Designing a minibinder against the putative diguanylate cyclase YdaM from Eubacteriales

Target sequence: MLQSEAVQARRKSKRFSLVLIDPELLQPFHNPWGRQAREHVQGIVAKVIKRVLLEGDNVVRYRGEGFLIFLPNAGSLTALLVADMIRRAVERTKWPGGMTVTVSAGVASYPDDGERLTELLKNLESALSRAKSEGRNQVHCVSVRL

Starting binder: MKIKDRLALIQNPDTPVEEKVKAFRKIVKRLAKIVKKTGNENAIKYVKFLKKYDPEFAVQMKPELLTAIVEQILDDAGIPLEDATDD

Predicted complex (target, then binder):
């Protein structure tokens, strides 16, 4: 009884989350702007992410066209909410040139999705891969089944 | 009214969207007061994001997700959902 309460207190005081964002560019049939359009999309997505995040949150470019977000003091449910806020904000952006842009996101939280960085990153990438394979424009977290 | 009752109102399909939005805003306002008293950084961060979230989208969440978010905030604050009131 007291041990269970002590365990929960320790978990609450040490949580952080990672969000991995991957932009998805759906372009008109004939698009001569290839790489420049992708770079422009990445710039706008970065601005959207920064407008959603709070002081103390961080975002960096990650493996090509993606973004890795660090959310201190946030568990899985907070991270899912933040990822969904970003996803919806990207959807609602007026994209130039008739482009349609969405993002897919994976979420992984310490300690629920791993107590080591390698485990967290593996589950993070697995969640993103699932979001893409299940139709894109969505958010997944391995440890939260909703 | 308790937070639990407002959650039930939002989850009732017969409730007009406008009433669901009002209930959501009252939940967020009450949560903000609770978390401010506790000083819990996780709970405070949750409520800041809820304040930024579009209320019309929030009331369209799956019922289990919205309830889980509210329960997590209250749990971080040390208050069971059954005991949370507007008072």
């Amino acid at each position: 009884m007291l041990q269970s309460e002590a365990v929960q207190a320790r978990r609450k005081s040490k949580r952080f989350s990672l969000v991995l964002i991957d932009p998805e560019l759906l372009q008109p049939f004939h698009n001569p702007w290839g790489r420049q359009a992708r770079e422009h999309v990445q710039g706008i997505v970065a601005k959207v992410i920064k407008r959603v995040l709070l002081e103390g949150d961080n975002v960096v470019r990650y493996r090509g066209e993606g973004f890795l977000i660090f959310l201190p003091n946030a568990g899985s449910l907070t991270a899912l909410l933040v990822a969904d806020m970003i996803r919806r904000a990207v959807e609602r952006t007026k994209w130039p040139g008739g482009m349609t842009v969405t993002v897919s996101a994976g979420v992984a939280s310490y300690p629920d999705d791993g107590e080591r960085l390698t485990e967290l990153l593996k589950n993070l990438e697995s969640a993103l891969s699932r979001a893409k394979s299940e139709g894109r424009n969505q958010v997944h977290c391995v440890s939260v089944r909703l | 009214m308790k937070i639990k009752d407002r959650l039930a109102l939002i989850q009732n399909p017969d409730t007009p969207v406008e009433e669901k939005v009002k209930a959501f805003r009252k939940i967020v306002k009450r949560l903000a007061k609770i978390v401010k008293k506790t000083g819990n950084e996780n709970a405070i961060k949750y409520v800041k994001f809820l304040k930024k979230y579009d209320p019309e989208f929030a009331v369209q969440m799956k019922p289990e997700l919205l309830t889980a978010i509210v329960e997590q905030i209250l749990d971080d604050a040390g208050i069971p959902l059954e005991d949370a009131t507007d008072d």

All structures and binding effects here are model predictions, and experiments might show something different.

The first variant changed binder asparagine 42 to alanine and lysine 52 to tyrosine, both in helix 3, and was expected to reduce affinity greatly. Asn42 had hydrogen bonded to the backbone of target Lys12 and touched target Asn73, while Lys52 had hydrogen bonded to the backbone of target Arg51 and Val52. The variant could not be placed reliably on the target. Losing those polar anchors may explain this, but the two effects could not be separated.

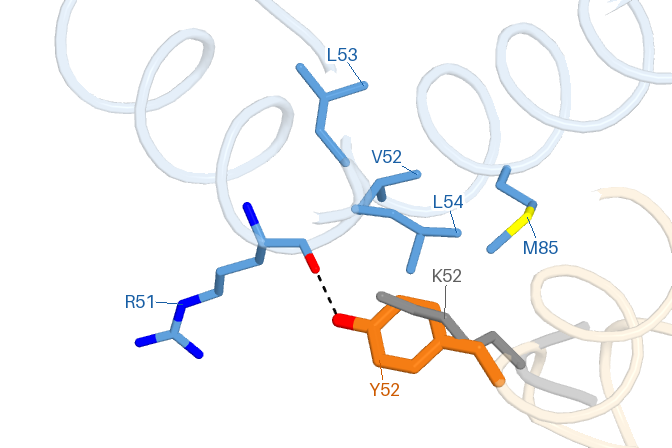
Binder lysine 52 to tyrosine near target Arg51, Val52 and Leu54, with the old side chain gray, the new one orange and target residues blue. Here and below, any dashes link polar atoms that lie close in one sampled model; a bond that most other predictions lack is treated as absent in the text.

Changing tyrosine 53 to leucine, in the binder loop after helix 3, was also expected to reduce affinity sharply. The tyrosine had rested on target Leu81 and Met85 and hydrogen bonded to target Asp84. No dependable binding arrangement emerged with leucine, which suggested that hydrophobic character alone was insufficient here.

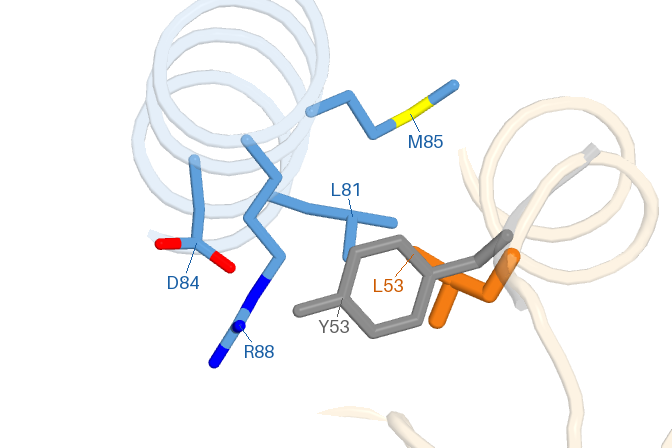
Tyrosine 53 to leucine, overlaid on the earlier design's pose, near target Leu81, Asp84 and Met85.

Replacing binder phenylalanine 49 with lysine, in helix 3, brought a large expected reduction in affinity. The ring had sat against target Leu54, Thr78, Leu81, Val82 and Met85. The variant's placement was uncertain, plausibly because burying a charge in this mostly nonpolar patch is costly.

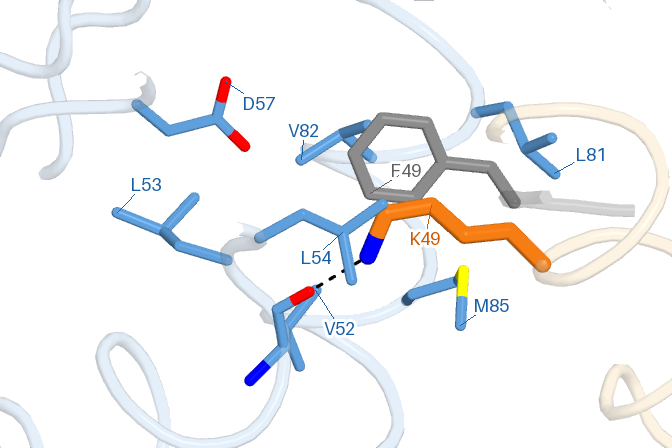
Phenylalanine 49 to lysine near target Leu54, Leu81, Val82 and Met85.

Binder tyrosine 53 to lysine was expected to reduce affinity. Lysine could in principle pair with target Asp84, but no trustworthy complex was predicted. Like leucine, it probably could not supply both a broad face for target Leu81 and Met85 and a polar tip.

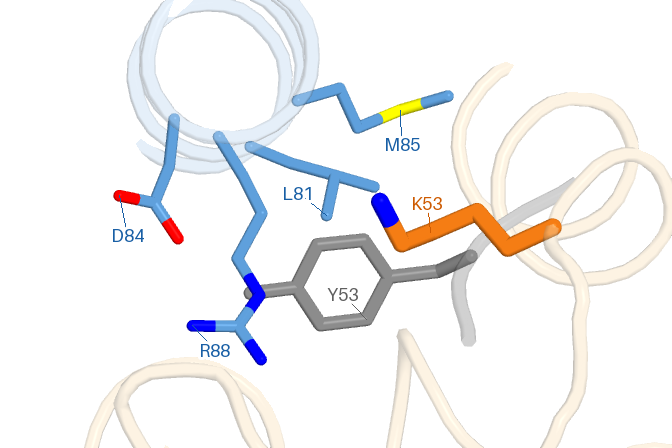
Tyrosine 53 to lysine near target Leu81, Asp84 and Met85.

The next variant combined glutamate 41 to arginine with lysine 52 to glutamate in binder helix 3, and was expected to reduce affinity substantially. Glu41 had only grazed target Asn73, whereas Lys52 had donated hydrogen bonds to the target backbone, which a charged glutamate cannot do. That made position 52 the likelier cause, though neither replacement was isolated and the variant's position on the target was unresolved.

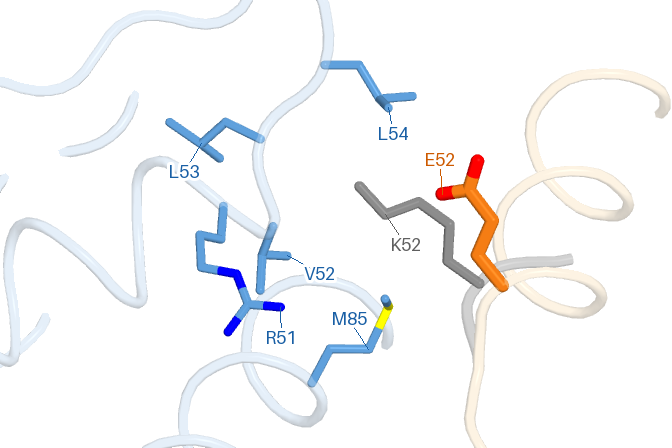
Lysine 52 to glutamate near target Arg51, Val52 and Leu54.

With binder phenylalanine 49 changed to tyrosine, affinity was expected to be greatly enhanced. The ring kept the same nonpolar neighbors and added a hydrogen bond to target Asp57. Elsewhere, binder Lys52 lost its bond to target Val52, and binder Lys62 stopped packing against target Leu146. The hydroxyl may have helped seat the ring in this particular design, which became the running best.

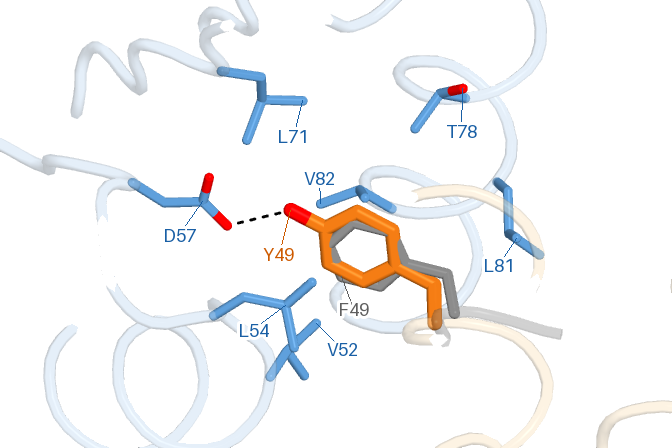
Phenylalanine 49 to tyrosine near target Leu54, Asp57, Leu81 and Val82.

Lysine 62 to leucine, in binder helix 4, was expected to reduce affinity by a wide margin. Lysine had hydrogen bonded to the backbone of target Leu146, which leucine only brushed. Binder Lys52 also regained its bond to target Val52 but slipped off target Leu54. The lost bond at position 62 may have mattered in this setting, with little new packing to compensate.

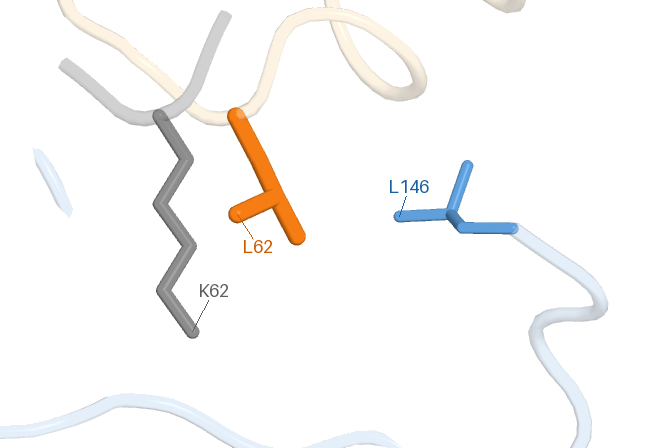
Lysine 62 to leucine beside target Leu146.

A reduction in affinity was likewise expected from alanine 68 to leucine in binder helix 4. Alanine had fitted against target Leu77, but the larger leucine made only glancing contact with Leu77 and Leu146. The extra bulk may have kept the helix from settling closely.

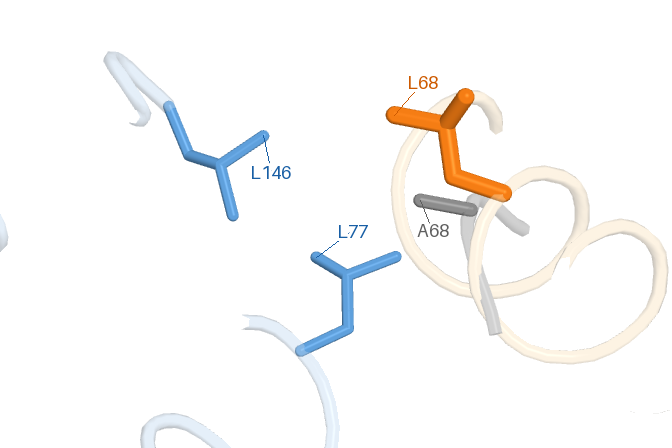
Alanine 68 to leucine near target Leu77 and Leu146.

Tyrosine 46 to alanine in binder helix 3, together with lysine 62 to leucine, was expected to enhance affinity. Tyr46 had covered target Leu77 and Thr78, whereas alanine touched only Thr78, and Leu62 had no lasting target contact. Binder Asn42 and Lys52 gained hydrogen bonds to the backbone of target Ser13 and Val52, respectively. Since Leu62 alone had fared badly, removing the bulky Tyr46 probably let the binder settle differently, although Ala46 was never tried alone. Both replacements joined Tyr49 in the running best.

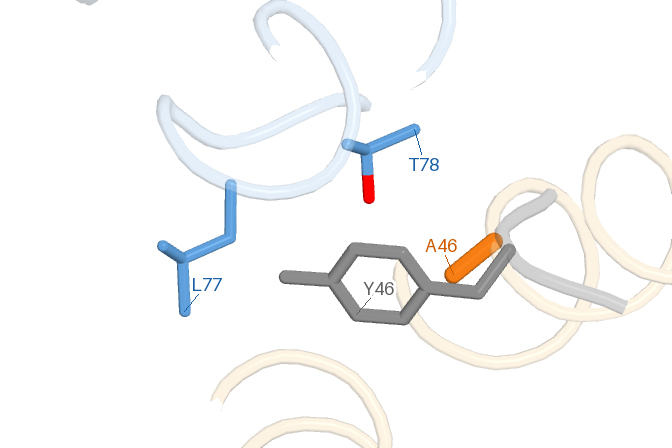
Tyrosine 46 to alanine near target Leu77 and Thr78.

Returning binder tyrosine 49 to phenylalanine was expected to leave affinity about unchanged. By now the tyrosine hydrogen bonded to both target Asp57 and the backbone of target Leu54. Phenylalanine lost these bonds but still lay against target Val52, Leu54, Val82 and Met85, and binder Lys45 picked up contact with target Asn73. In this background the ring seemed to matter more than the hydroxyl. The running best kept Tyr49.

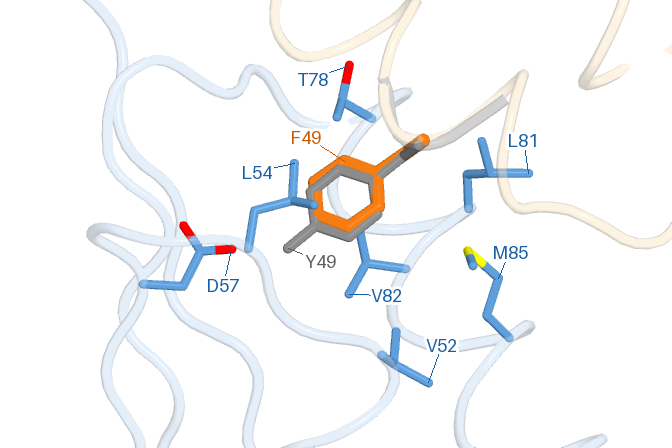
Tyrosine 49 to phenylalanine near target Val52, Leu54, Asp57 and Met85.

Little change in affinity was expected from glutamate 64 to lysine in binder helix 4. Both side chains merely skimmed target Leu146, so this peripheral position seemed indifferent to charge. Binder Tyr49 lost contact with target Val52, and binder Asp54 lost its salt bridge to target Arg92, without evident cost. The replacement was not kept.

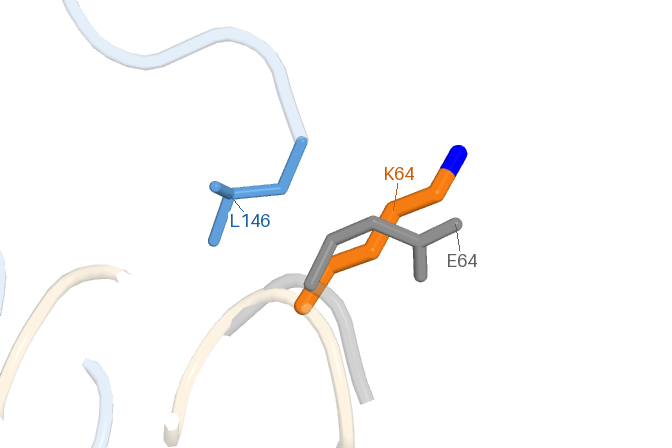
Glutamate 64 to lysine beside target Leu146.

Enlarging binder tyrosine 49 to tryptophan was expected to reduce affinity severely. Tryptophan reached much the same nonpolar patch but lacked the hydrogen bonds to target Leu54 and Asp57, and binder Glu41 lost a hydrogen bond to target Asn73. Phenylalanine had managed without tyrosine's bonds, so the larger ring's size or shape was the more likely problem.

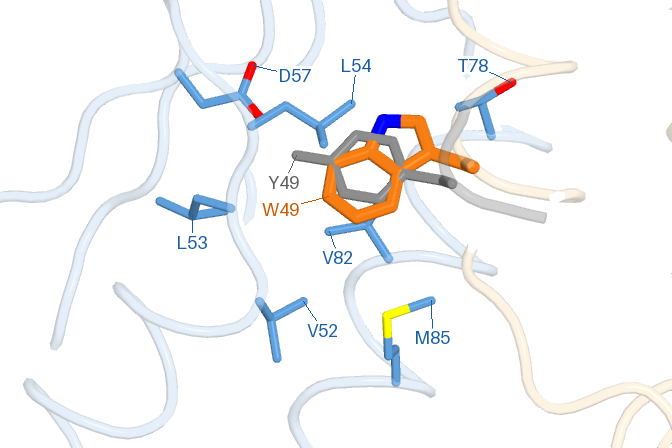
Tyrosine 49 to tryptophan near target Val52, Leu54, Asp57 and Met85.

For binder lysine 52 to aspartate, the expectation was reduced affinity. Lysine had bonded to the backbone of target Arg51 and Val52 while lying along Val52 and Leu54. Aspartate made only faint contact with target Leu54 and Met85. A short acid presumably could neither reach those backbone carbonyls nor donate to them, consistent with both earlier variants that removed this lysine.

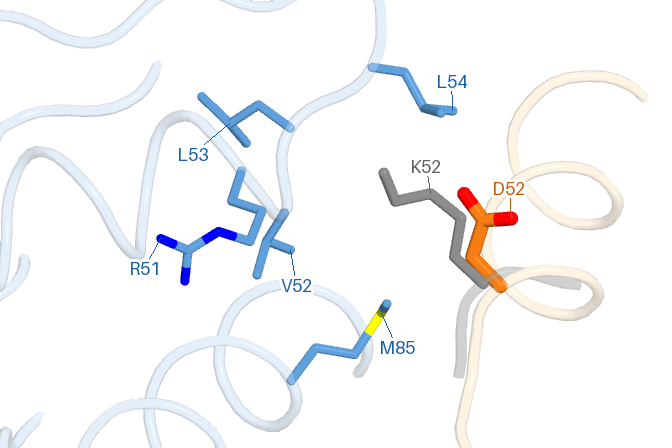
Lysine 52 to aspartate near target Arg51, Val52, Leu54 and Met85.

Leucine 50 to asparagine, in binder helix 3, was expected to reduce affinity as well. Leucine had pressed against target Leu81, which the polar asparagine scarcely reached. Binder Leu65 gained contact with target Leu77 and Leu81, but binder Ala46, Asp54 and Gln72 lost theirs with target Thr78, Arg92 and Leu77, respectively. Position 50 thus appeared to need a hydrophobic side chain.

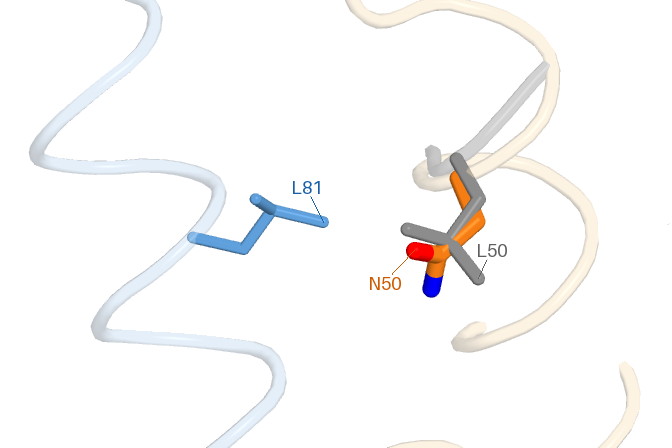
Leucine 50 to asparagine beside target Leu81.

Pairing binder tyrosine 49 to phenylalanine with glutamate 64 to glutamine left expected affinity essentially level. Phenylalanine again gave up the hydrogen bonds while staying on the nonpolar patch, and glutamine made firmer contact with target Leu146. The result matched that of Phe49 alone, suggesting that Gln64 added little, and neither was carried forward.

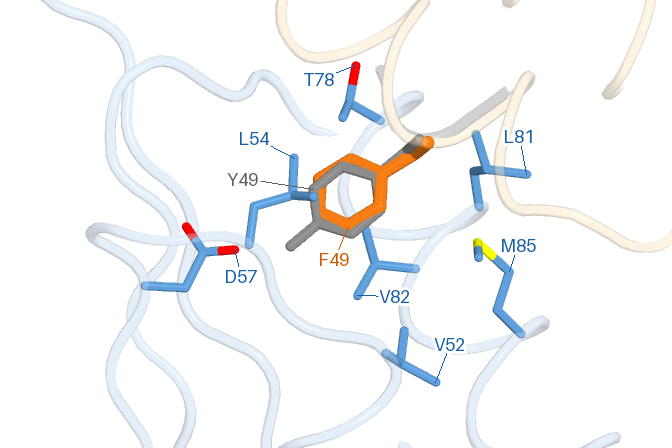
Tyrosine 49 to phenylalanine near target Leu54, Asp57, Leu81 and Val82.

Phenylalanine 57 to tyrosine, in binder helix 4, was expected to enhance affinity. Phenylalanine had lain against target Arg88 and Arg92. Tyrosine stayed on Arg88 and formed a hydrogen bond to Arg87, so a ring with a polar tip seemed to suit this arginine-rich edge. Binder Lys45, Tyr53 and Leu65 also gained packing on target Asn73, Asp84 and Leu81, respectively, while the Lys52 bond to target Val52 and the Asp54 salt bridge to target Arg92 disappeared. This became the running best.

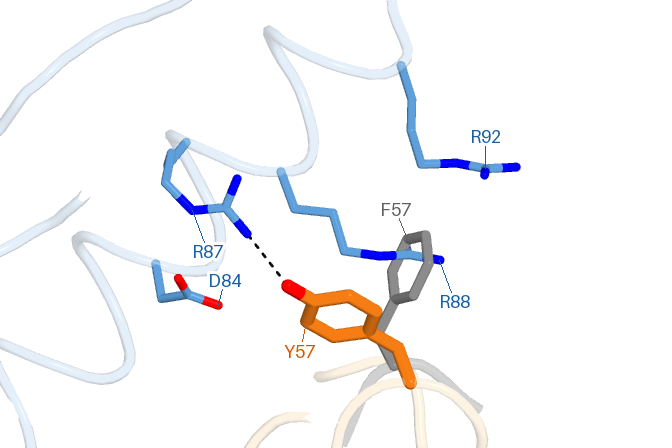
Phenylalanine 57 to tyrosine near target Arg87, Arg88 and Arg92.

Binder glutamate 41 to tyrosine was expected to make no appreciable difference to affinity. Both residues rested on target Asn73, and the ring found no additional partner, so glutamate stayed.

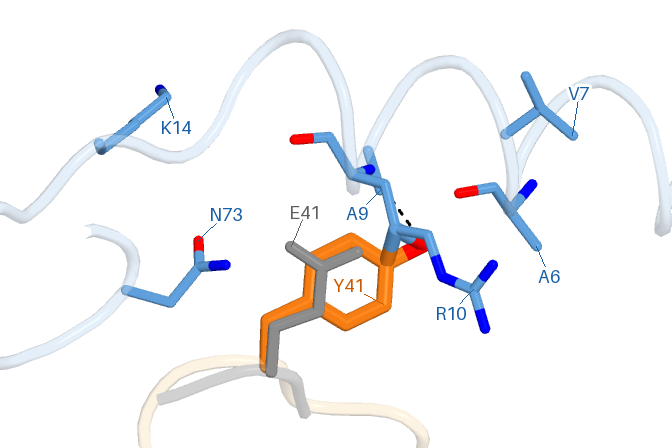
Glutamate 41 to tyrosine near target Arg10, Lys14 and Asn73.

The overall best design carried Ala46, Tyr49, Tyr57 and Leu62. It had a confidently modelled interface and was expected to have greatly enhanced affinity over the starting binder.

Final binder: MKIKDRLALIQNPDTPVEEKVKAFRKIVKRLAKIVKKTGNENAIKAVKYLKKYDPEYAVQMLPELLTAIVEQILDDAGIPLEDATDD

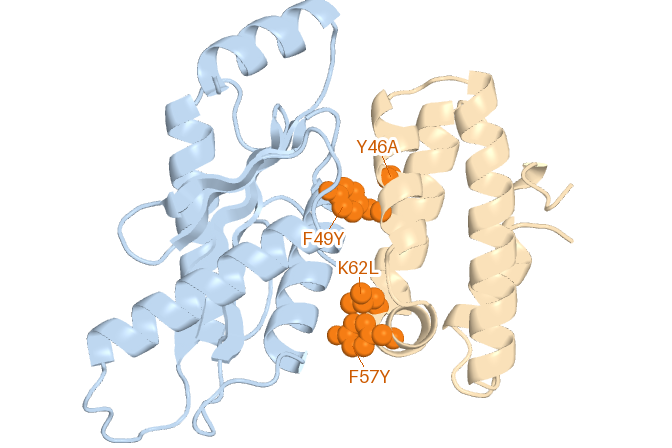
The final complex, with the target pale blue, the binder pale orange and the side chains that differ from the start as orange spheres.

For this target, the predictions favor a tyrosine-sized ring at binder position 49, on the patch around target Leu54, Val82 and Met85. Tyrosine also reached target Asp57, though phenylalanine did about as well once Ala46 and Leu62 were present. They favor tyrosine at binder position 53 for target Leu81, Asp84 and Met85, tyrosine at 57 for target Arg87 and Arg88, lysine at 52 for the backbone of target Arg51, and leucine at 50 for target Leu81. In the final model, binder Lys45 also paired with target Asp57, binder Asp54 paired with target Arg88, and binder Leu65 and Ile69 covered target Leu77 and Leu81, although none of these four binder positions was varied.

The predictions also favor keeping binder position 68 small and using Leu62 only alongside Ala46, while positions 41 and 64 tolerated the single replacements tried. They argue against lysine or tryptophan at 49, leucine or lysine at 53, an acid at 52, and a polar residue such as asparagine at 50.